# Side-chain replacements in an antibody Fv modelled against a DUF4440 protein

The target was a DUF4440 domain-containing protein from Janthinobacterium, possibly a single domain of it.

Target sequence: MWKSVSARSCLAAASLAALAACSTSNETAHQQSFSKAPEQLKKQIEHMDEALFGAFNACDVAAFTNYLTPDVEFYHDEGGLMLSADSQAEGLKMRCAEQSKNGELRRELVKASLEVHPIKNYGAVEIGTHNFYRTLPGKPEKLTTVAKFMHIWQQDGKQWRVSRIISYAHSAPN

Starting Fv, with its heavy chain (HC) and light chain (LC) each numbered sequentially: VH: QVQLQESGPGLVKPSETLSLTCTVSGSSINDGSIHWVRQPPGKGLEGLGVISSDELIFYNSALMSRVTISKDNSKSQVSLKMSSLTAADTAVYYCARKYGLVGMDVWGQGTTVTVSS VL: DIQMTQSPSSLSASLGDRVTISCSASQGVQVRLNWYQQKPDGTVKLLIYYISKLYSGVPSRFSGSGSGTDYTLTISSLQPEDIATYYCQQDLYWRATFGGGTKLEIK

The predicted pose of the binder on its target:
Amino acid sequence: MWKSVSARSCLAAASLAALAACSTSNETAHQQSFSKAPEQLKKQIEHMDEALFGAFNACDVAAFTNYLTPDVEFYHDEGGLMLSADSQAEGLKMRCAEQSKNGELRRELVKASLEVHPIKNYGAVEIGTHNFYRTLPGKPEKLTTVAKFMHIWQQDGKQWRVSRIISYAHSAPN
Amino acid sequence: QVQLQESGPGLVKPSETLSLTCTVSGSSINDGSIHWVRQPPGKGLEGLGVISSDELIFYNSALMSRVTISKDNSKSQVSLKMSSLTAADTAVYYCARKYGLVGMDVWGQGTTVTVSS
Amino acid sequence: DIQMTQSPSSLSASLGDRVTISCSASQGVQVRLNWYQQKPDGTVKLLIYYISKLYSGVPSRFSGSGSGTDYTLTISSLQPEDIATYYCQQDLYWRATFGGGTKLEIK
């Protein structure tokens, strides 16, 4: 059988002809995005983590914000709760504007720690450890913090955006 | 019992640099963020800046050209340096800890700094 | 920085009165709105965090409310030990800003 498309999911109560409305709703592979082999999903989320934190590390506020859902929630074990992508963008903008004094901040995923699990019909959960490096003006880069994290990734077609950010267990490096 | 203790000189001269330390006892220095807050005589509380457990620093934008906050984990201390002092910097200086969503729940007793020639 | 405007700057009230103190932010602060009490000896204590949550040991006569940019501290029945200056404070983007304070006196 070629690609299965549920005619019911395309045929809302509206009187639209099923042919016009549902033939390519993009969900023909919907379980497929979430039912891919665990290795494929892990590679996808690792790529998305690199894109998100590549933007964070480069102080590219627009790109960073594009990887967040508008209603993203950020839970920080020390800083508490911050709501919305607009607030995340403003927070990054403020830190980056002070880089000449405070130094650069770089986040690094500890790849060996990465776990990725599907969330049926929604996206994925990403769990791991990440490192933070500071580069003070005129000084070499220094590892300053190790923490655990969890991201909830939402998939919308080909786009992936983080809807929940949790960063916790912050400690000095060994 | 978490306690914060400010220490530093009580009298400094104009144009000099103020150096204060905040010593944290009864918990890890990394169990929350540490704020510096001052209060000039007869005036309100003014935040100077904060350092997080992962050493992110955010300053009062009006003062950031003169204020530096740093942390020494081995001594359980957070430091405040303020350059180019004037009489307007005369104040009581507090450090305070913020833990999660709870506001600044532990305050030091404050240290009085007088800027005078 | 987010500016906090507090009113009134001072007020006198009788024992047992209901007292309200207003706080307005230059932009929304979400849930990051706190209230502090500063006693005449300079001691600062957290009263309310997260808009309306009483900190441990704070009497139930204190309450907080509000949303968006407008917030209120209420003392339902004024007691002698409530002589203090009260501050609202926000830290949405980590840096704390305070209202100008409300000095409360009992007549």

All structures and binding changes reported here were predicted by computation, not observed in experiments.

## 1. LC Y93->D

Against the target, the LC Y93->D variant was predicted to perform far worse than the reference, initially the starting Fv. The CDR-L3 tyrosine had rested against target M82 and the helix residues S87, E90 and M94. Aspartate gave no reliable model of the complex, plausibly because it removed the ring and brought negative charge near E90.

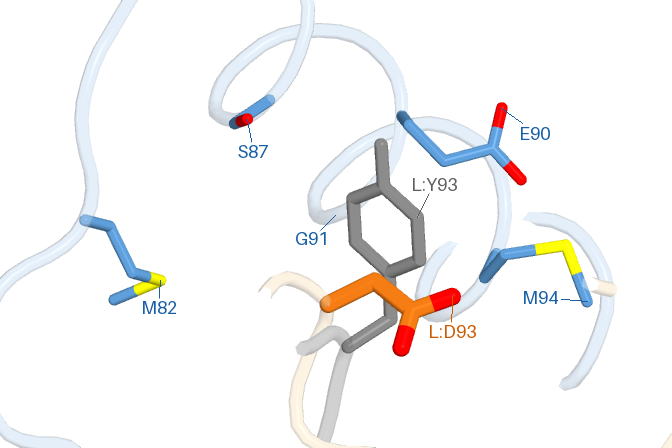
LC Y93->D, with the old side chain in gray, the new one in orange and target M82, S87, E90, G91 and M94 in blue. These views use one predicted model apiece and draw its polar contacts as dashes; the text follows the consensus of the predictions, so the two can differ.

## 2. LC R32->L

With LC R32->L, the Fv was expected to bind much less avidly. The CDR-L1 arginine had hydrogen-bonded to the target backbone at G79 and L81. A leucine side chain cannot donate such bonds, which may explain why the variant could not be placed with confidence.

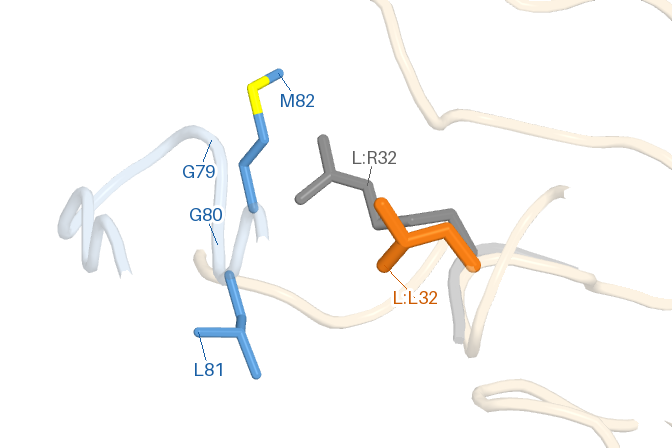
LC R32->L, overlaid on the reference pose, with target G79, G80, L81 and M82.

## 3. LC Y93->H

For LC Y93->H, computed affinity fell relative to the reference. Histidine hydrogen-bonded to the side chain and backbone of target S87 and lay against E90, G91 and M94, but lost M82. The new polar bonds apparently did not compensate for a smaller ring.

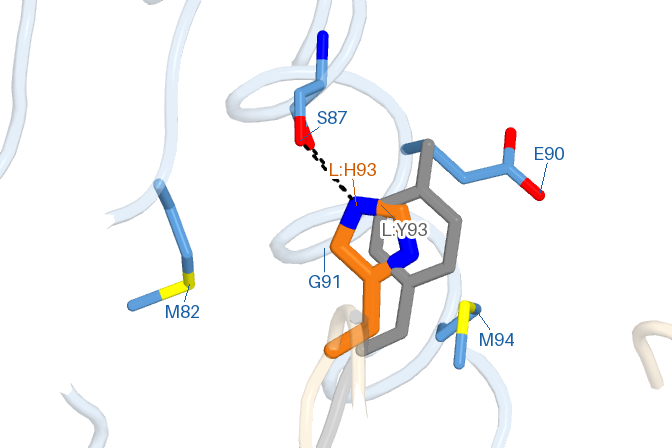
LC Y93->H beside target M82, S87, E90, G91 and M94.

## 4. LC Y93->L

The predicted effect of LC Y93->L on binding was unfavorable. Leucine reached the same target residues as tyrosine, so the contacts alone did not explain the loss. A flat ring may cover this surface better than a branched side chain.

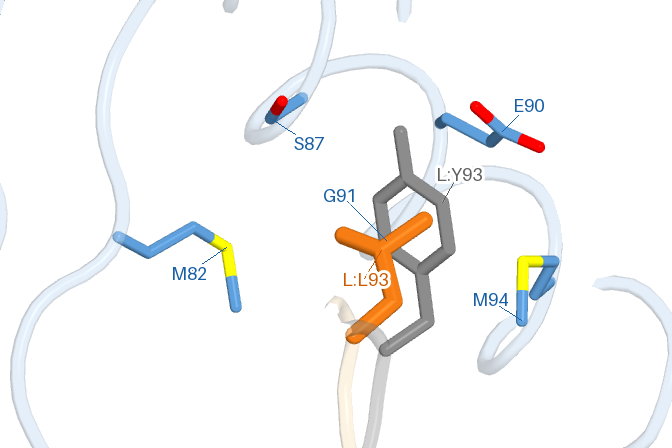
LC Y93->L beside target M82, S87, E90, G91 and M94.

## 5. LC Y93->W

The LC Y93->W variant was predicted to perform on par with the reference. Tryptophan kept target M82, S87 and M94, added F74, Q88 and G91, and hydrogen-bonded to S87. These gains may have been offset, since it left E90 and neighboring LC W94 left target E78. Tyrosine was retained.

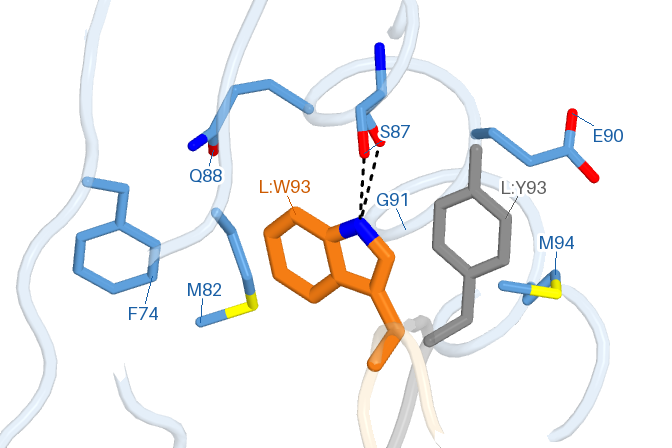
LC Y93->W among target F74, M82, S87, Q88, E90, G91 and M94.

## 6. LC L92->R

With LC L92->R, modelled binding was much weaker. This CDR-L3 leucine had only grazed target M82, yet arginine left the binding mode uncertain. So slight a contact did not explain the loss, although a long, charged side chain might have disturbed the loop.

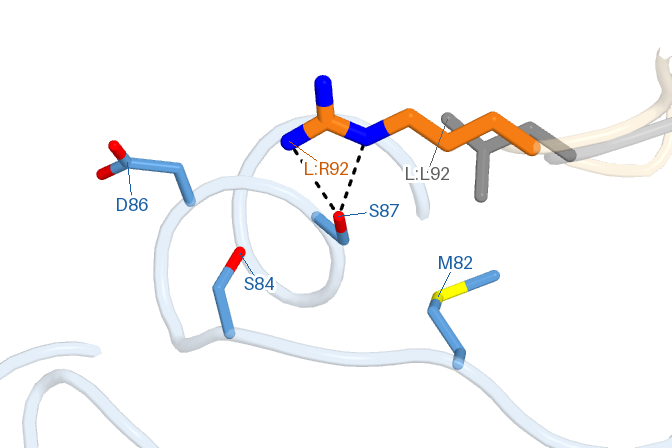
LC L92->R near target M82, S84, D86 and S87.

## 7. LC R95->W

For LC R95->W, predicted affinity dropped sharply. The CDR-L3 arginine had formed a salt bridge with E98 on the target helix, and no dependable complex emerged with tryptophan. The replacement both removed charge and added rigid bulk, and this variant alone could not separate the two.

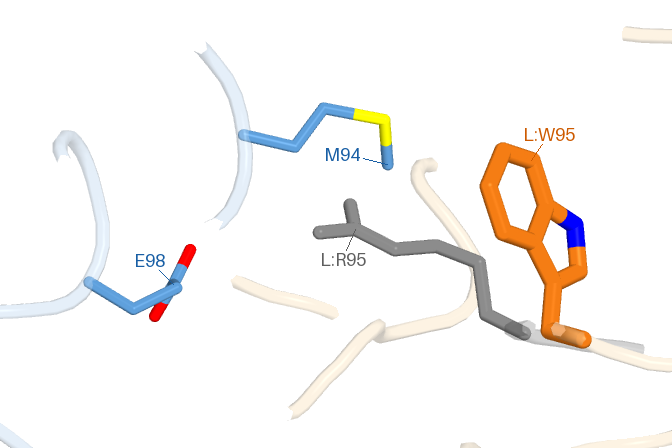
LC R95->W near target M94 and E98.

## 8. LC Q30->I

The computed effect of LC Q30->I was strongly unfavorable for binding. The CDR-L1 glutamine had lain against target L83 and hydrogen-bonded to its backbone and to S87. Isoleucine yielded no trustworthy placement, suggesting that this junction of loop and helix needed a polar partner.

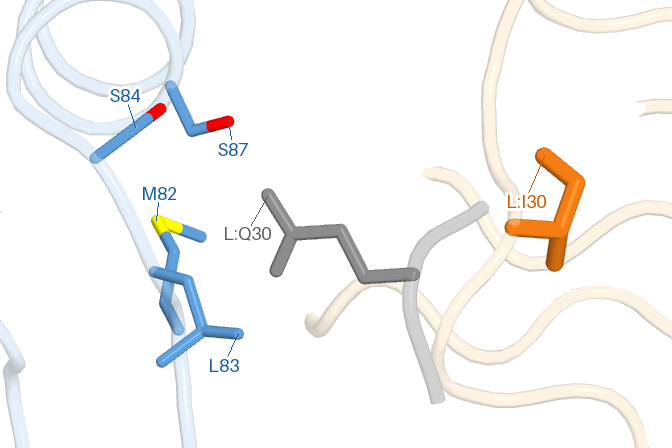
LC Q30->I, overlaid on the reference pose, with target M82, L83, S84 and S87.

## 9. LC R95->I

In the predictions, LC R95->I performed about as well as the reference. Isoleucine gave up the salt bridge to target E98 and only brushed M94, while LC Y93 gained contact with target G91. The bridge thus appeared dispensable, pointing to bulk or shape as tryptophan's problem here. Arginine was retained.

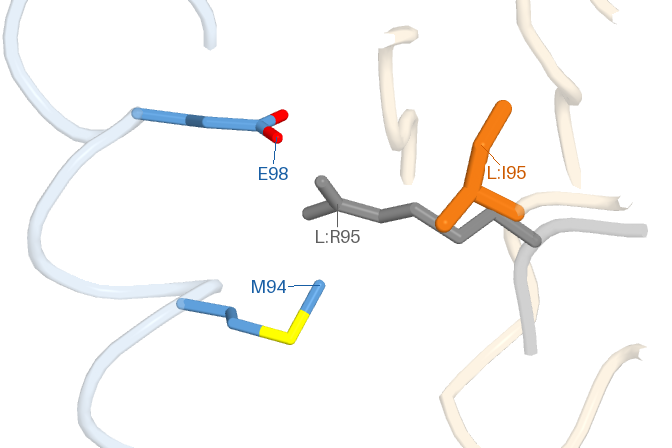
LC R95->I near target M94 and E98.

## 10. HC L101->F

With HC L101->F, the Fv was expected to bind far more avidly. The CDR-H3 leucine had sat against target strand residues G80 and L81; phenylalanine kept both and also reached Y75. LC Y93 again picked up target G91. The broader ring probably covered more of the strands, where glycine's lack of a side chain allows close approach. This variant became the reference.

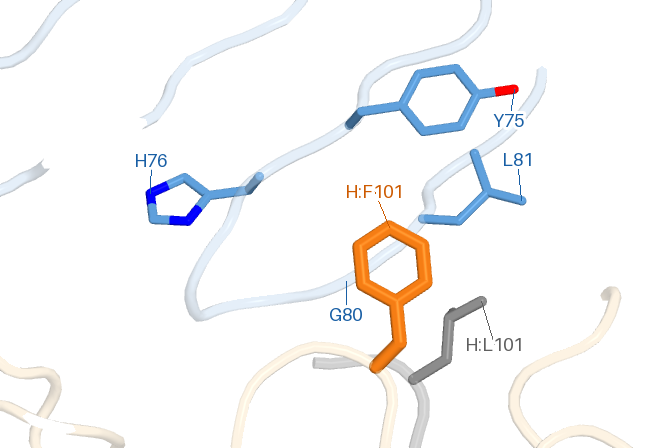
HC L101->F beside target Y75, H76, G80 and L81.

## 11. LC Y93->N

For LC Y93->N, computed affinity declined. Asparagine hydrogen-bonded to target S87 but gave up tyrosine's packing from M82 to M94, and LC Q30 lost its own bond to S87. As with histidine, polar bonds seemed a poor trade for surface coverage.

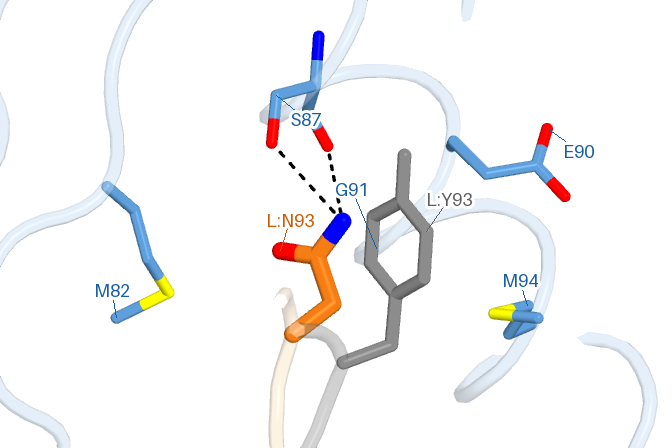
LC Y93->N beside target M82, S87, E90, G91 and M94.

## 12. LC Y93->A

LC Y93->A was predicted to be highly unfavorable for binding. Alanine made only marginal contact with target M82 and none with the helix. A new hydrogen bond from HC K98 to the target G79 backbone evidently did not make up for the missing ring.

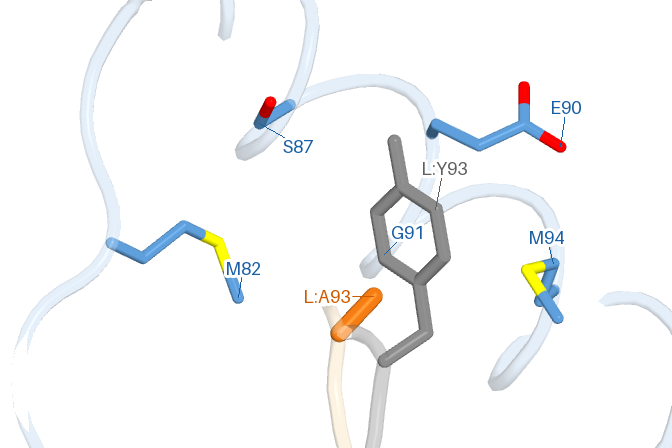
LC Y93->A beside target M82, S87, E90, G91 and M94.

## 13. LC Y93->R

The LC Y93->R variant performed worse than the reference in the model. Arginine hydrogen-bonded to target S87 and ran along E90 and G91, without a salt bridge. Loss of the hydrophobic contacts with target M82 and M94 probably contributed, as may loss of the bond between LC Q30 and target S87.

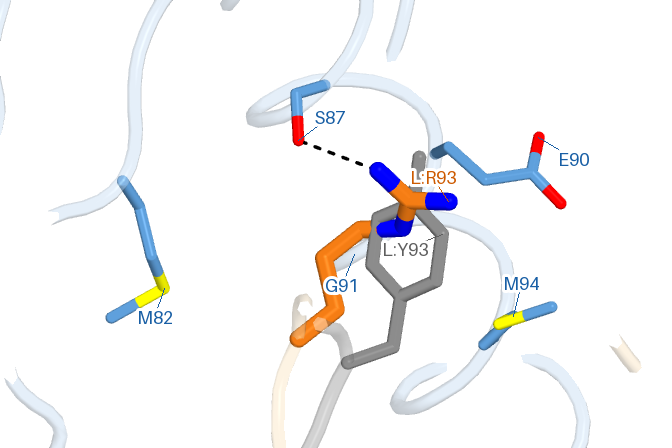
LC Y93->R beside target M82, S87, E90, G91 and M94.

## 14. HC Y59->W

With HC Y59->W, the Fv was predicted to bind more avidly. In the reference, this CDR-H2 tyrosine lay against target K101 and N102, and tryptophan extended the contact to E98. The larger ring likely covered more of the helix, whose long charged side chains offer nonpolar stems to rest on. The replacement was carried forward alongside HC L101->F.

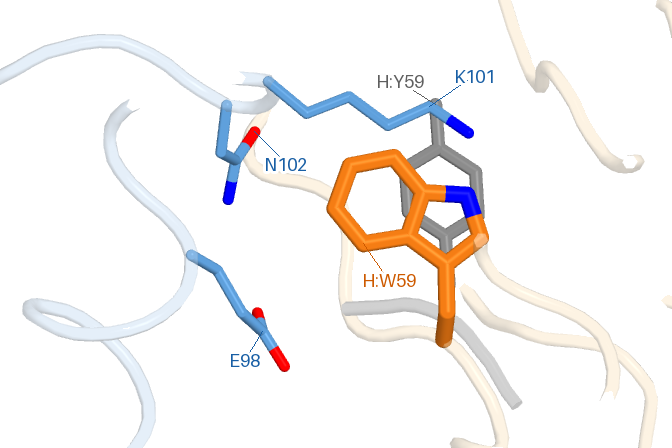
HC Y59->W beside target E98, K101 and N102.

## 15. LC R32->I

For LC R32->I, modelled affinity fell steeply. Like leucine, isoleucine could not reproduce arginine's hydrogen bonds to the backbone of target G79 and L81, and the complex was again poorly defined. Both results suggested a need for a long hydrogen-bond donor.

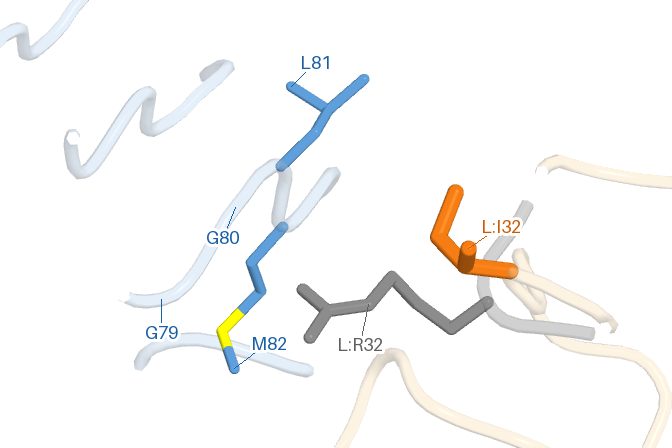
LC R32->I, overlaid on the reference pose, with target G79, G80, L81 and M82.

## 16. LC Q30->E

The predicted effect of LC Q30->E on binding was favorable. Glutamate preserved glutamine's interactions with target L83 and S87 and added a hydrogen bond to S84. Its carboxylate, a strong acceptor, probably suited these serine hydroxyls and the backbone NH.

Elsewhere, HC S33 gained a hydrogen bond to target E78, LC V31 met target L83 and LC L92 met target S87, while LC W94 lost contact with E78. This variant became the reference.

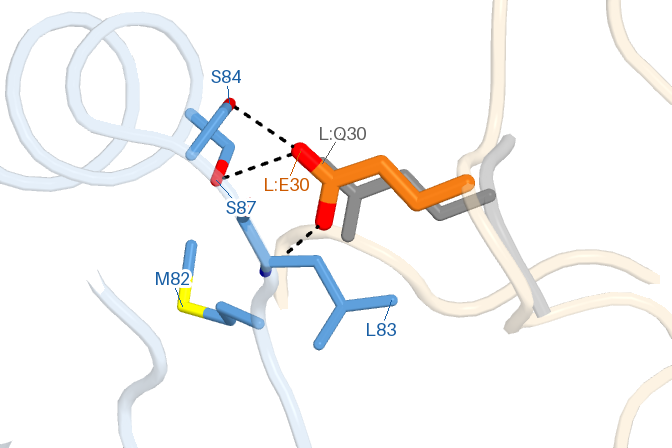
LC Q30->E beside target M82, L83, S84 and S87.

## 17. LC Y93->K

The LC Y93->K variant was computed to perform far worse than the reference. Lysine touched target M82, E90 and G91 but lost S87 and M94, and formed no salt bridge. HC S33 lost its bond to target E78, although LC W94 regained that residue and HC L56 met target L105. A thin, flexible chain seemed a poor substitute for the ring.

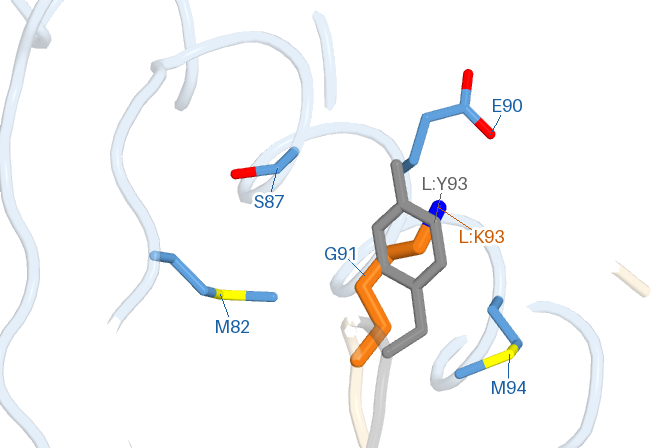
LC Y93->K beside target M82, S87, E90, G91 and M94.

## Final design and target preferences

The best design combined HC L101->F + HC Y59->W + LC Q30->E. It had a confidently modelled interface and was predicted to bind far better than the starting Fv.

Final sequence: VH: QVQLQESGPGLVKPSETLSLTCTVSGSSINDGSIHWVRQPPGKGLEGLGVISSDELIFWNSALMSRVTISKDNSKSQVSLKMSSLTAADTAVYYCARKYGFVGMDVWGQGTTVTVSS VL: DIQMTQSPSSLSASLGDRVTISCSASQGVEVRLNWYQQKPDGTVKLLIYYISKLYSGVPSRFSGSGSGTDYTLTISSLQPEDIATYYCQQDLYWRATFGGGTKLEIK

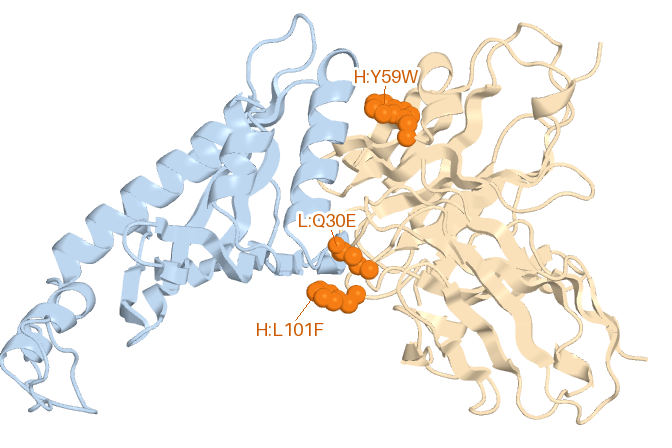
The final complex, with the target in pale blue, the Fv in pale orange and side chains differing from the start as orange spheres.

The predictions favored large aromatic side chains at three sites: phenylalanine at HC 101 against target Y75, G80 and L81; tryptophan at HC 59 along target E98, K101 and N102; and tyrosine or tryptophan at LC 93 between target M82 and the helix.

They also favored polar partners for the target stretch from G79 to S87: arginine at LC 32 for the G79 and L81 backbone, and glutamate at LC 30 for L83, S84 and S87. Hydrogen bonds from HC S33, S53, K98 and G100 converged on target E78, but those positions were not varied.

The predictions argued against aliphatic residues at LC 30 and 32, smaller or charged residues at LC 93, and arginine at LC 92. At LC 95, they tolerated isoleucine without the salt bridge to target E98 but disfavored bulky tryptophan.